# A nanobody against a WYL domain-containing protein

This site posed a mixed chemical problem: nonpolar side chains on the target's strands lay among charged residues and exposed backbone groups. A binder had to cover the greasy surface while supplying partners for any polar groups it stripped of water. The target was a WYL domain-containing protein from Paenibacillaceae, possibly just one domain of it.

Target sequence: MPDKYIGQVIQIIYQDAKGIITKRIIRVWKIVDGKAIAYDFDKKARRPFRVDRILAVRPVGNPYAS

Starting nanobody: QVQLQESGGGLVQAGGSLRLSCAVSGSISSIRMTGWYRQAPGKQREFVASITSGGSTQYRDSVKGRFTISRDNAKNTVYLQMNSLKPEDTAVYYCNAFSLRGGNFDDARRYWGQGTQVTVSS

Co-folded model of the target and the binder:
């Protein structure tokens, strides 16, 4: 998880502790001790996300234009 | 495409050890995670262990300290070392891979092996 996503709304693919893989939309507040502290739009709550369990990241709402 | 081939299952006494292997072929660079799941008769398939492309591991609580997942990149093979086996570990063990085809966030795929039986006798 690059620091450039701090403060941004991003989509992630995340593997939870039960091994369940889901897509989540989050707004990253900060990255501390290997965790992204972020608002989870699906859960409507602020949650820690382990950076090493994030399988993919992209910005929300824009296909990348070259 | 990704192909997964399990081996190493069998019958073992409680307290014994087995090592499962999952040979991985095909579009290997697209794989973001490889792991092991298991299913006992009459139960849902459950997570056992996973390893990410970056090397981070995760385990089901009931197997922590007994099972170790590892990867040999030269052989494109993921291993599950199972020690101190218990009868409740009896299940079909499936290798699984999570892939982003072409790096495309919207083209995520999961691939499964055929399964290998592990039977732990008391």
């Amino acid at each position: 998880m690059p620091d450039k996503y701090i403060g941004q709304v991003i989509q992630i693919i995340y593997q939870d502790a039960k091994g369940i893989i889901t897509k989540r939309i989050i707004r990253v507040w900060k990255i501390v001790d290997g965790k992204a502290i972020a608002y989870d739009f699906d859960k409507k709550a602020r949650r820690p996300f382990r950076v090493d369990r994030i399988l993919a990241v992209r910005p929300v709402g824009n296909p990348y234009a070259s | 495409q990704v192909q997964l081939q399990e081996s190493g299952g069998g019958l073992v006494q409680a307290g014994g050890s087995l090592r499962l292997s999952c040979a991985v072929s095909g579009s290997i660079s697209s794989i973001r995670m490889t792991g092991w799941y298991r299913q006992a008769p009459g139960k849902q398939r459950e997570f056992v262990a996973s390893i990410t492309s970056g090397g981070s591991t995760q385990y089901r609580d009931s197997v922590k300290g007994r099972f170790t997942i590892s990867r040999d990149n030269a052989k494109n093979t993921v291993y599950l070392q199972m020690n101190s086996l218990k009868p409740e570990d009896t299940a079909v063990y499936y290798c699984n891979a999570f892939s982003l085809r072409g790096g495309n966030f919207d083209d995520a795929r999961r691939y499964w092996g055929q399964g290998t039986q592990v039977t732990v006798s008391s």

All structures and binding effects here came from computation, not experiment. Numbering runs sequentially along each chain, without an antibody scheme. Mutations always refer to the binder, and each candidate was compared with the parent, the best design up to that point.

## The CDR loops around target L55

R32V, in CDR1, was predicted to impair binding. The arginine had hydrogen-bonded to the backbone of target L55, which valine only grazed. Valine has no side-chain donor, a likely explanation, although polar contacts in the other loops also changed.

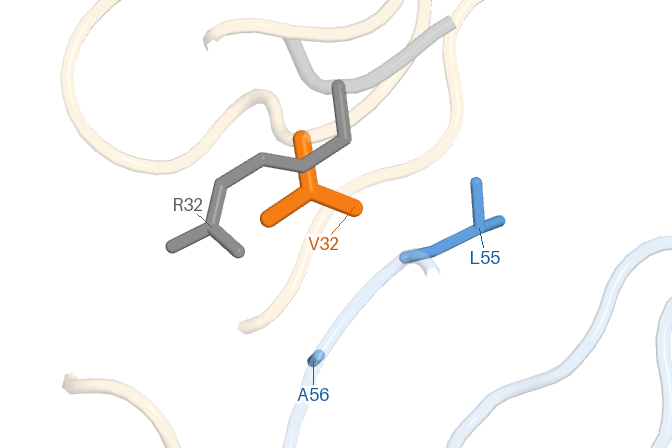
R32V near target L55 and A56, with the old side chain gray, the new one orange and target residues blue. These views use one predicted model apiece and draw its polar contacts as dashes; a bond that most other predictions lack is treated as absent in the text.

F98Y, in CDR3, was expected to leave affinity about the same. Either ring lay against target I13, I21 and L55, and binder L100 now reached I13 too. The hydroxyl appeared tolerable, but the starting design remained the parent.

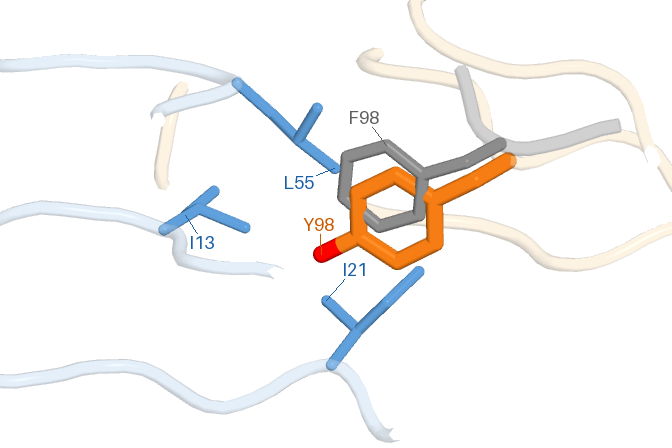
F98Y beside target I13, I21 and L55.

The CDR2 pair S56G and Q58R was computed to be unfavorable. Glycine gave up serine's hydrogen bond to target D52. Glutamine had bonded to target R53 and the D16 backbone, whereas arginine bonded to the A17 backbone and brought positive charge near target R50 and R53. Either change could have contributed.

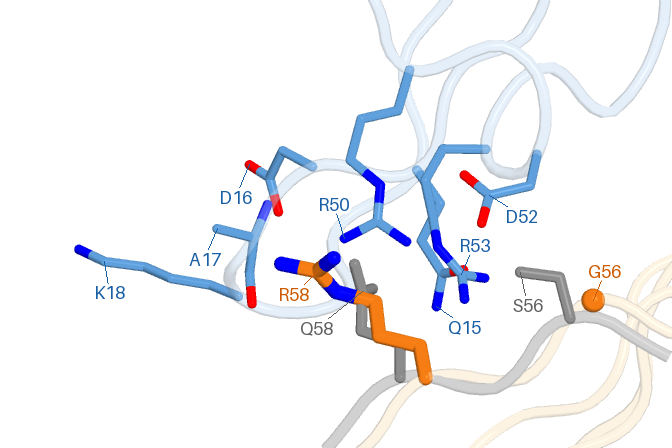
S56G and Q58R with target Q15, D16, A17, R50, D52 and R53.

Combining R32E with S56R was expected to reduce affinity sharply. Glutamate could not donate a hydrogen bond to the target's L55 backbone. The new arginine merely brushed target D52 and its surroundings, losing serine's bond without forming the salt bridge that their charges might suggest.

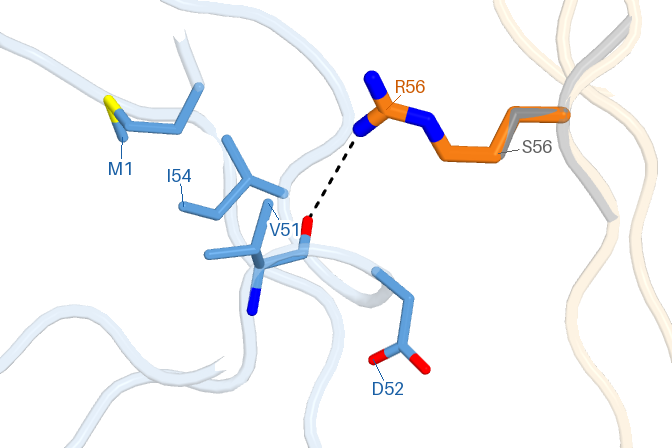
S56R near target M1, V51, D52 and I54, with the old binder laid onto the new pose.

T52R in CDR2, together with F98Y, was predicted to improve binding, and this candidate became the parent. Threonine had hardly reached the target. Arginine lay along target D52, R53 and L55 and hydrogen-bonded to Q15 and the D52 backbone, apparently outweighing its proximity to positive R53. Binder S56 also switched its bond to the D52 backbone. Since F98Y alone had been neutral, T52R probably supplied the gain.

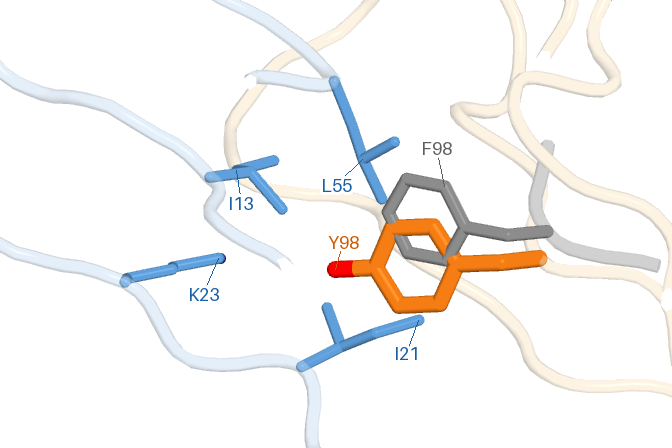
F98Y among target I13, I21, K23 and L55.

## CDR3 and the target's strands

For Y98A, the computed effect was strongly unfavorable. The ring had covered target I13, I21 and L55; alanine scarcely reached L55, and the binder shifted. Because phenylalanine and tyrosine had been interchangeable, the missing ring was the likely cause.

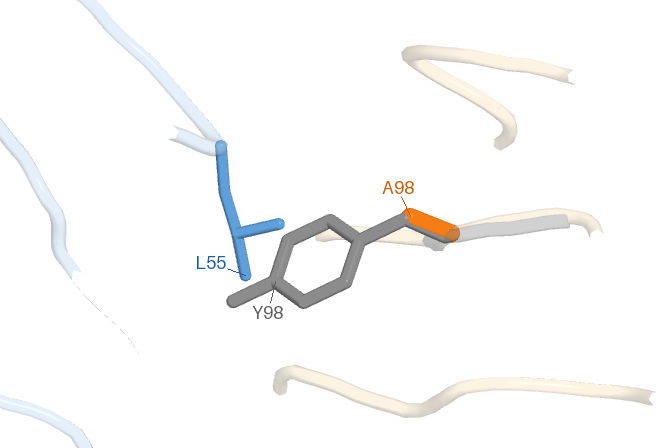
Y98A near target L55, with the old binder laid onto the new pose.

Y98F with L100Q was predicted to impair binding severely. Phenylalanine kept the ring contacts, but polar glutamine lost leucine's packing against target I13. The bond from binder R32 to target L55 and the salt bridge from binder D106 to target R58 also disappeared. The earlier neutral ring swap pointed toward L100Q, though it was never tested alone.

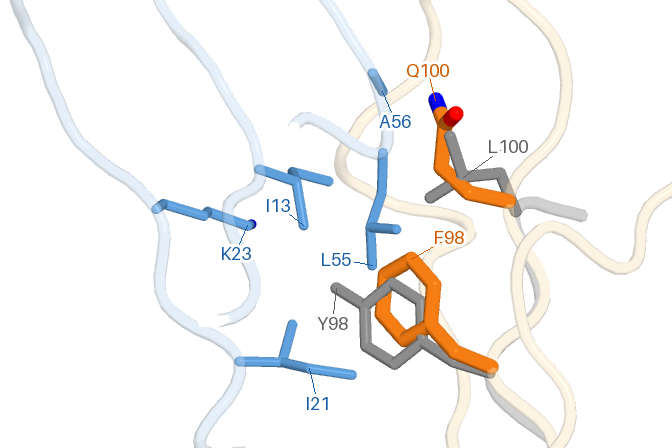
Y98F and L100Q with target I13, I21, K23, L55 and A56.

D106P was expected to reduce affinity. Proline touched target R58 but could not replace aspartate's salt bridge. Neighboring binder F105 also lost its packing and backbone bond with target K23, so proline's rigidity may have added to the cost of removing the charge.

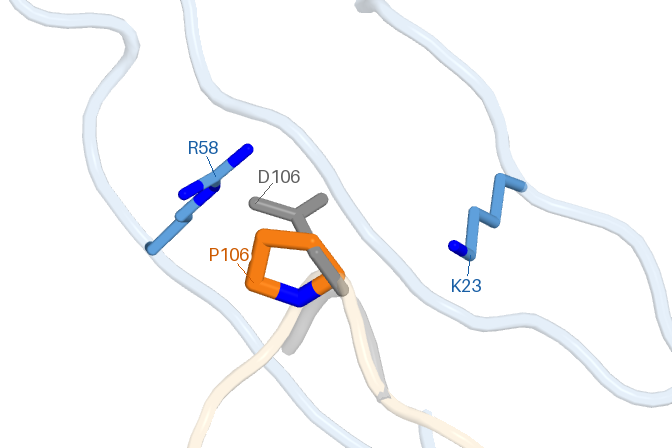
D106P beside target K23 and R58.

The next candidate, T57Q in CDR2 with R110S in CDR3, was computed to be favorable and replaced the parent. Position 57 made no lasting contact before or after, and serine lost arginine's faint touch on target I21. The contacts did not explain the gain, and neither mutation could be credited separately.

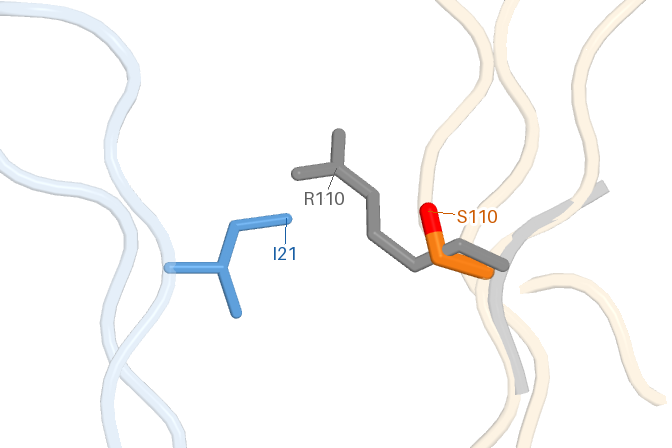
R110S near target I21.

Making F105Y and D106F together was expected to reduce affinity greatly. Binder F105 had nestled among target Q11, I12, I13, K23, A56, V57 and R58. Now F106 took that place, Y105 was left without a stable contact, and the salt bridge to target R58 was gone. Filling the same site with a ring was apparently not enough.

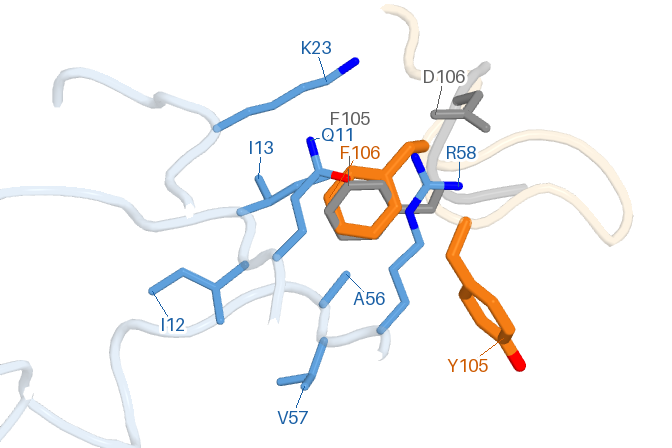
F105Y and D106F with target Q11, I12, I13, K23, A56, V57 and R58.

S50E in CDR2, paired with D106Y, was computed to be highly unfavorable. Serine had hydrogen-bonded to target Q15, and aspartate had paired with target R58. The candidate could not be placed reliably on the target, so its new contacts were unknown.

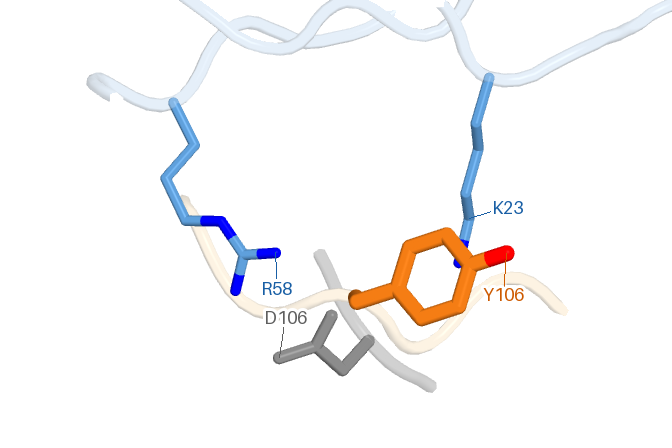
D106Y near target K23 and R58, with the variant laid onto the parent's pose.

## CDR2 beside target Q15, D52 and R53

S50G with S56T was predicted to impair binding substantially. Glycine lost the bond to target Q15, while threonine still touched target D52 but no longer bonded to its backbone. Threonine retains a hydroxyl, so placement may have mattered as much as having the right chemical group.

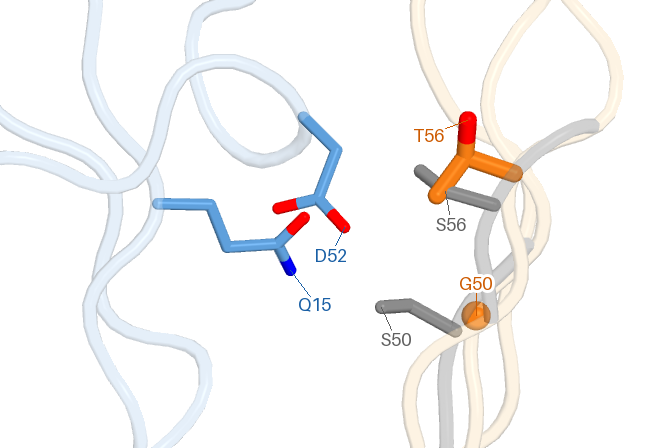
S50G and S56T beside target Q15 and D52.

A large reduction in affinity was expected from S50R with F105L in CDR3. The arginine traded serine's bond to target Q15 for one to the D52 backbone. The smaller leucine kept target Q11, I12, I13 and R58 but lost K23, A56 and V57. The binder also shifted, making the two effects hard to separate.

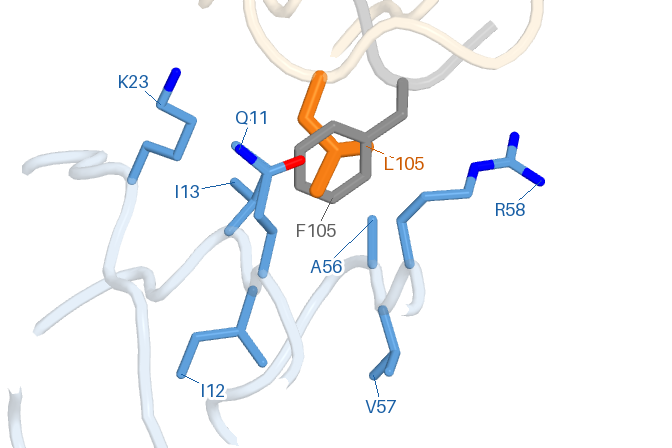
F105L with target Q11, I12, I13, K23, A56, V57 and R58.

Q58R alone was computed to be very unfavorable. Glutamine had bonded to the backbone of target D16 and A17. Arginine kept D16, lost A17 and bonded to target Q15, while binder R52 lost its own bond to Q15. The new charge also sat near target R53, so both competition and repulsion were plausible costs.

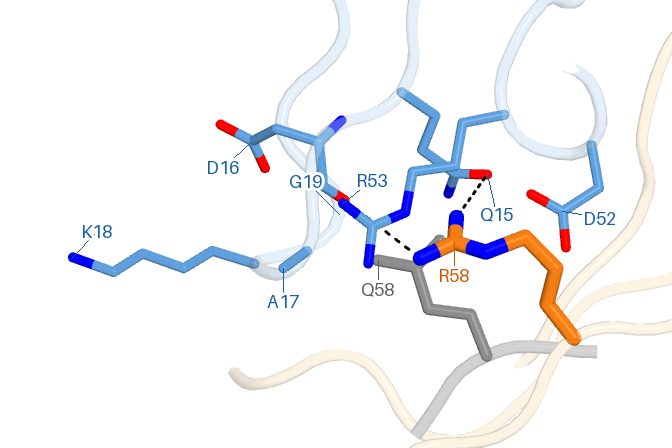
Q58R among target Q15, D16, A17, D52 and R53.

R52I was predicted to impair binding. Isoleucine still rested against target D52 and L55 but could not reproduce arginine's bonds to Q15 and the D52 backbone. Binder S56 and Q58 lost bonds to the target backbone too, suggesting that the arginine helped organize this polar network.

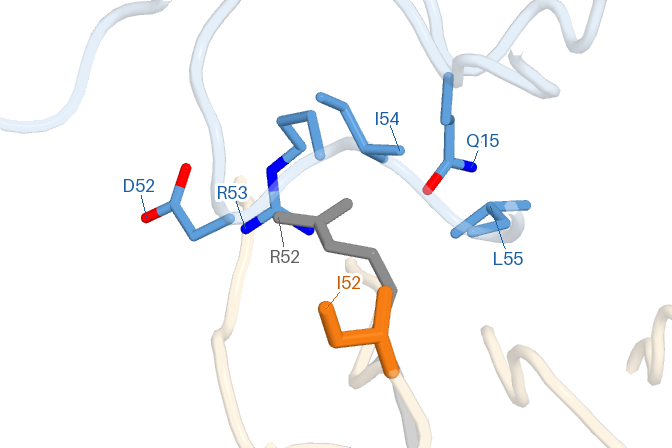
R52I with target Q15, D52, R53, I54 and L55.

## CDR3 and the other loops

N104I, in CDR3, was expected to enhance affinity and was carried forward. Asparagine had made no persistent contact, whereas isoleucine lay against target Y64, plausibly burying more nonpolar surface. Binder D106 gained a salt bridge to target K23, although binder F105 lost its backbone bond to K23 and its contact with V57.

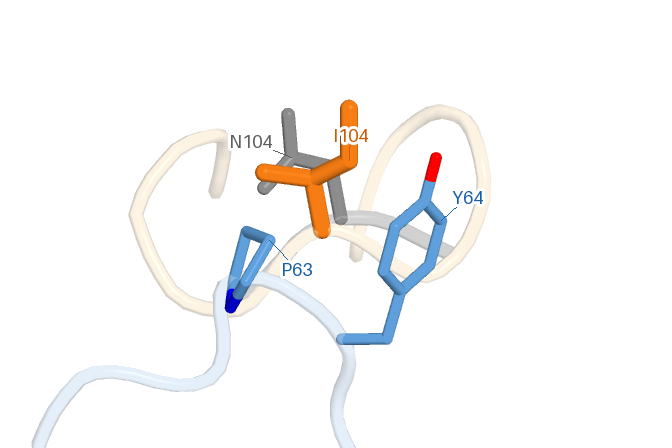
N104I near target P63 and Y64.

R32E with Y98F was predicted to impair binding markedly. Arginine had been bonding to the backbone of target L55 and S66; glutamate made no stable contact, and the CDR2 bonds rearranged. Phenylalanine preserved the ring contacts, leaving the charge reversal as the likelier cause.

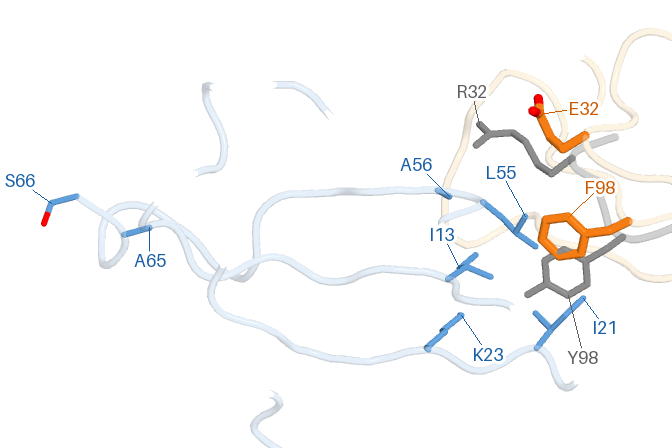
R32E and Y98F with target I13, I21, L55, A65 and S66.

Q58R combined with F105Y was computed to be strongly unfavorable. The parent's glutamine had bonded to the target's D16 and A17 backbone, and its phenylalanine had covered the strand surface, but this candidate yielded no trustworthy pose. Q58R had already been costly alone, so the hydroxyl's effect remained unresolved.

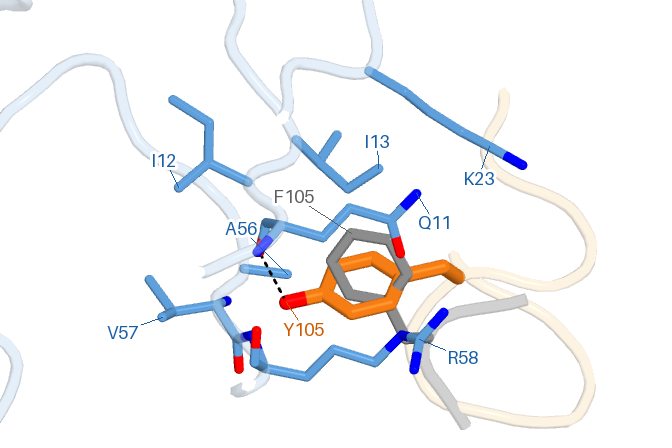
F105Y with target Q11, I12, I13, K23, A56, V57 and R58.

## What the target wants from a binder

The best design carried T52R, T57Q, F98Y, N104I and R110S. It was predicted to bind far better than the start, with a confidently modelled interface.

Final nanobody: QVQLQESGGGLVQAGGSLRLSCAVSGSISSIRMTGWYRQAPGKQREFVASIRSGGSQQYRDSVKGRFTISRDNAKNTVYLQMNSLKPEDTAVYYCNAYSLRGGIFDDARSYWGQGTQVTVSS

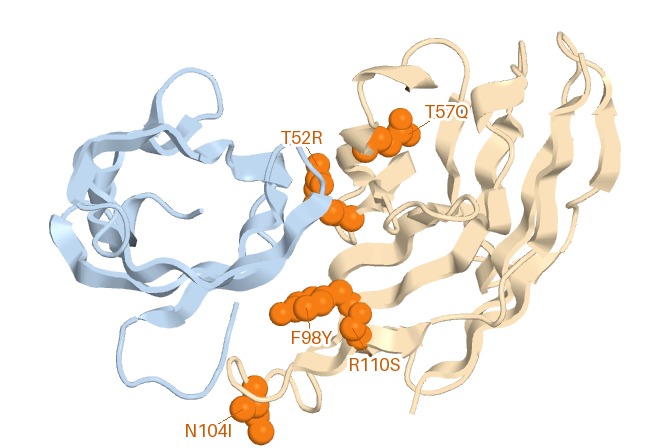
The final complex, with the target pale blue, the binder pale orange and side chains that differ from the start as orange spheres.

The predictions favored nonpolar cover from CDR3: an aromatic ring at 98 over target I13, I21 and L55, phenylalanine at 105 between target I13, K23 and R58, and isoleucine at 104 against target Y64. Leucine at 100 probably helped cover I13. Alongside these, aspartate at 106 suited the positive target residues K23 and R58.

The polar surface favored well-placed hydrogen-bonding groups: arginine at 32 for the target's L55 and S66 backbone, arginine at 52 for target Q15 and the D52 backbone, and glutamine at 58 for the target's D16 and A17 backbone. Serines at 50 and 56 completed this network, although they were only changed alongside other mutations.

The predictions argued against removing the ring at 98, replacing either arginine with a nonpolar residue, putting arginine at 58 or giving up the negative charge at 106. Charge alone was a poor guide: arginine lay near target R53 from both 52 and 58, yet was favored only at 52.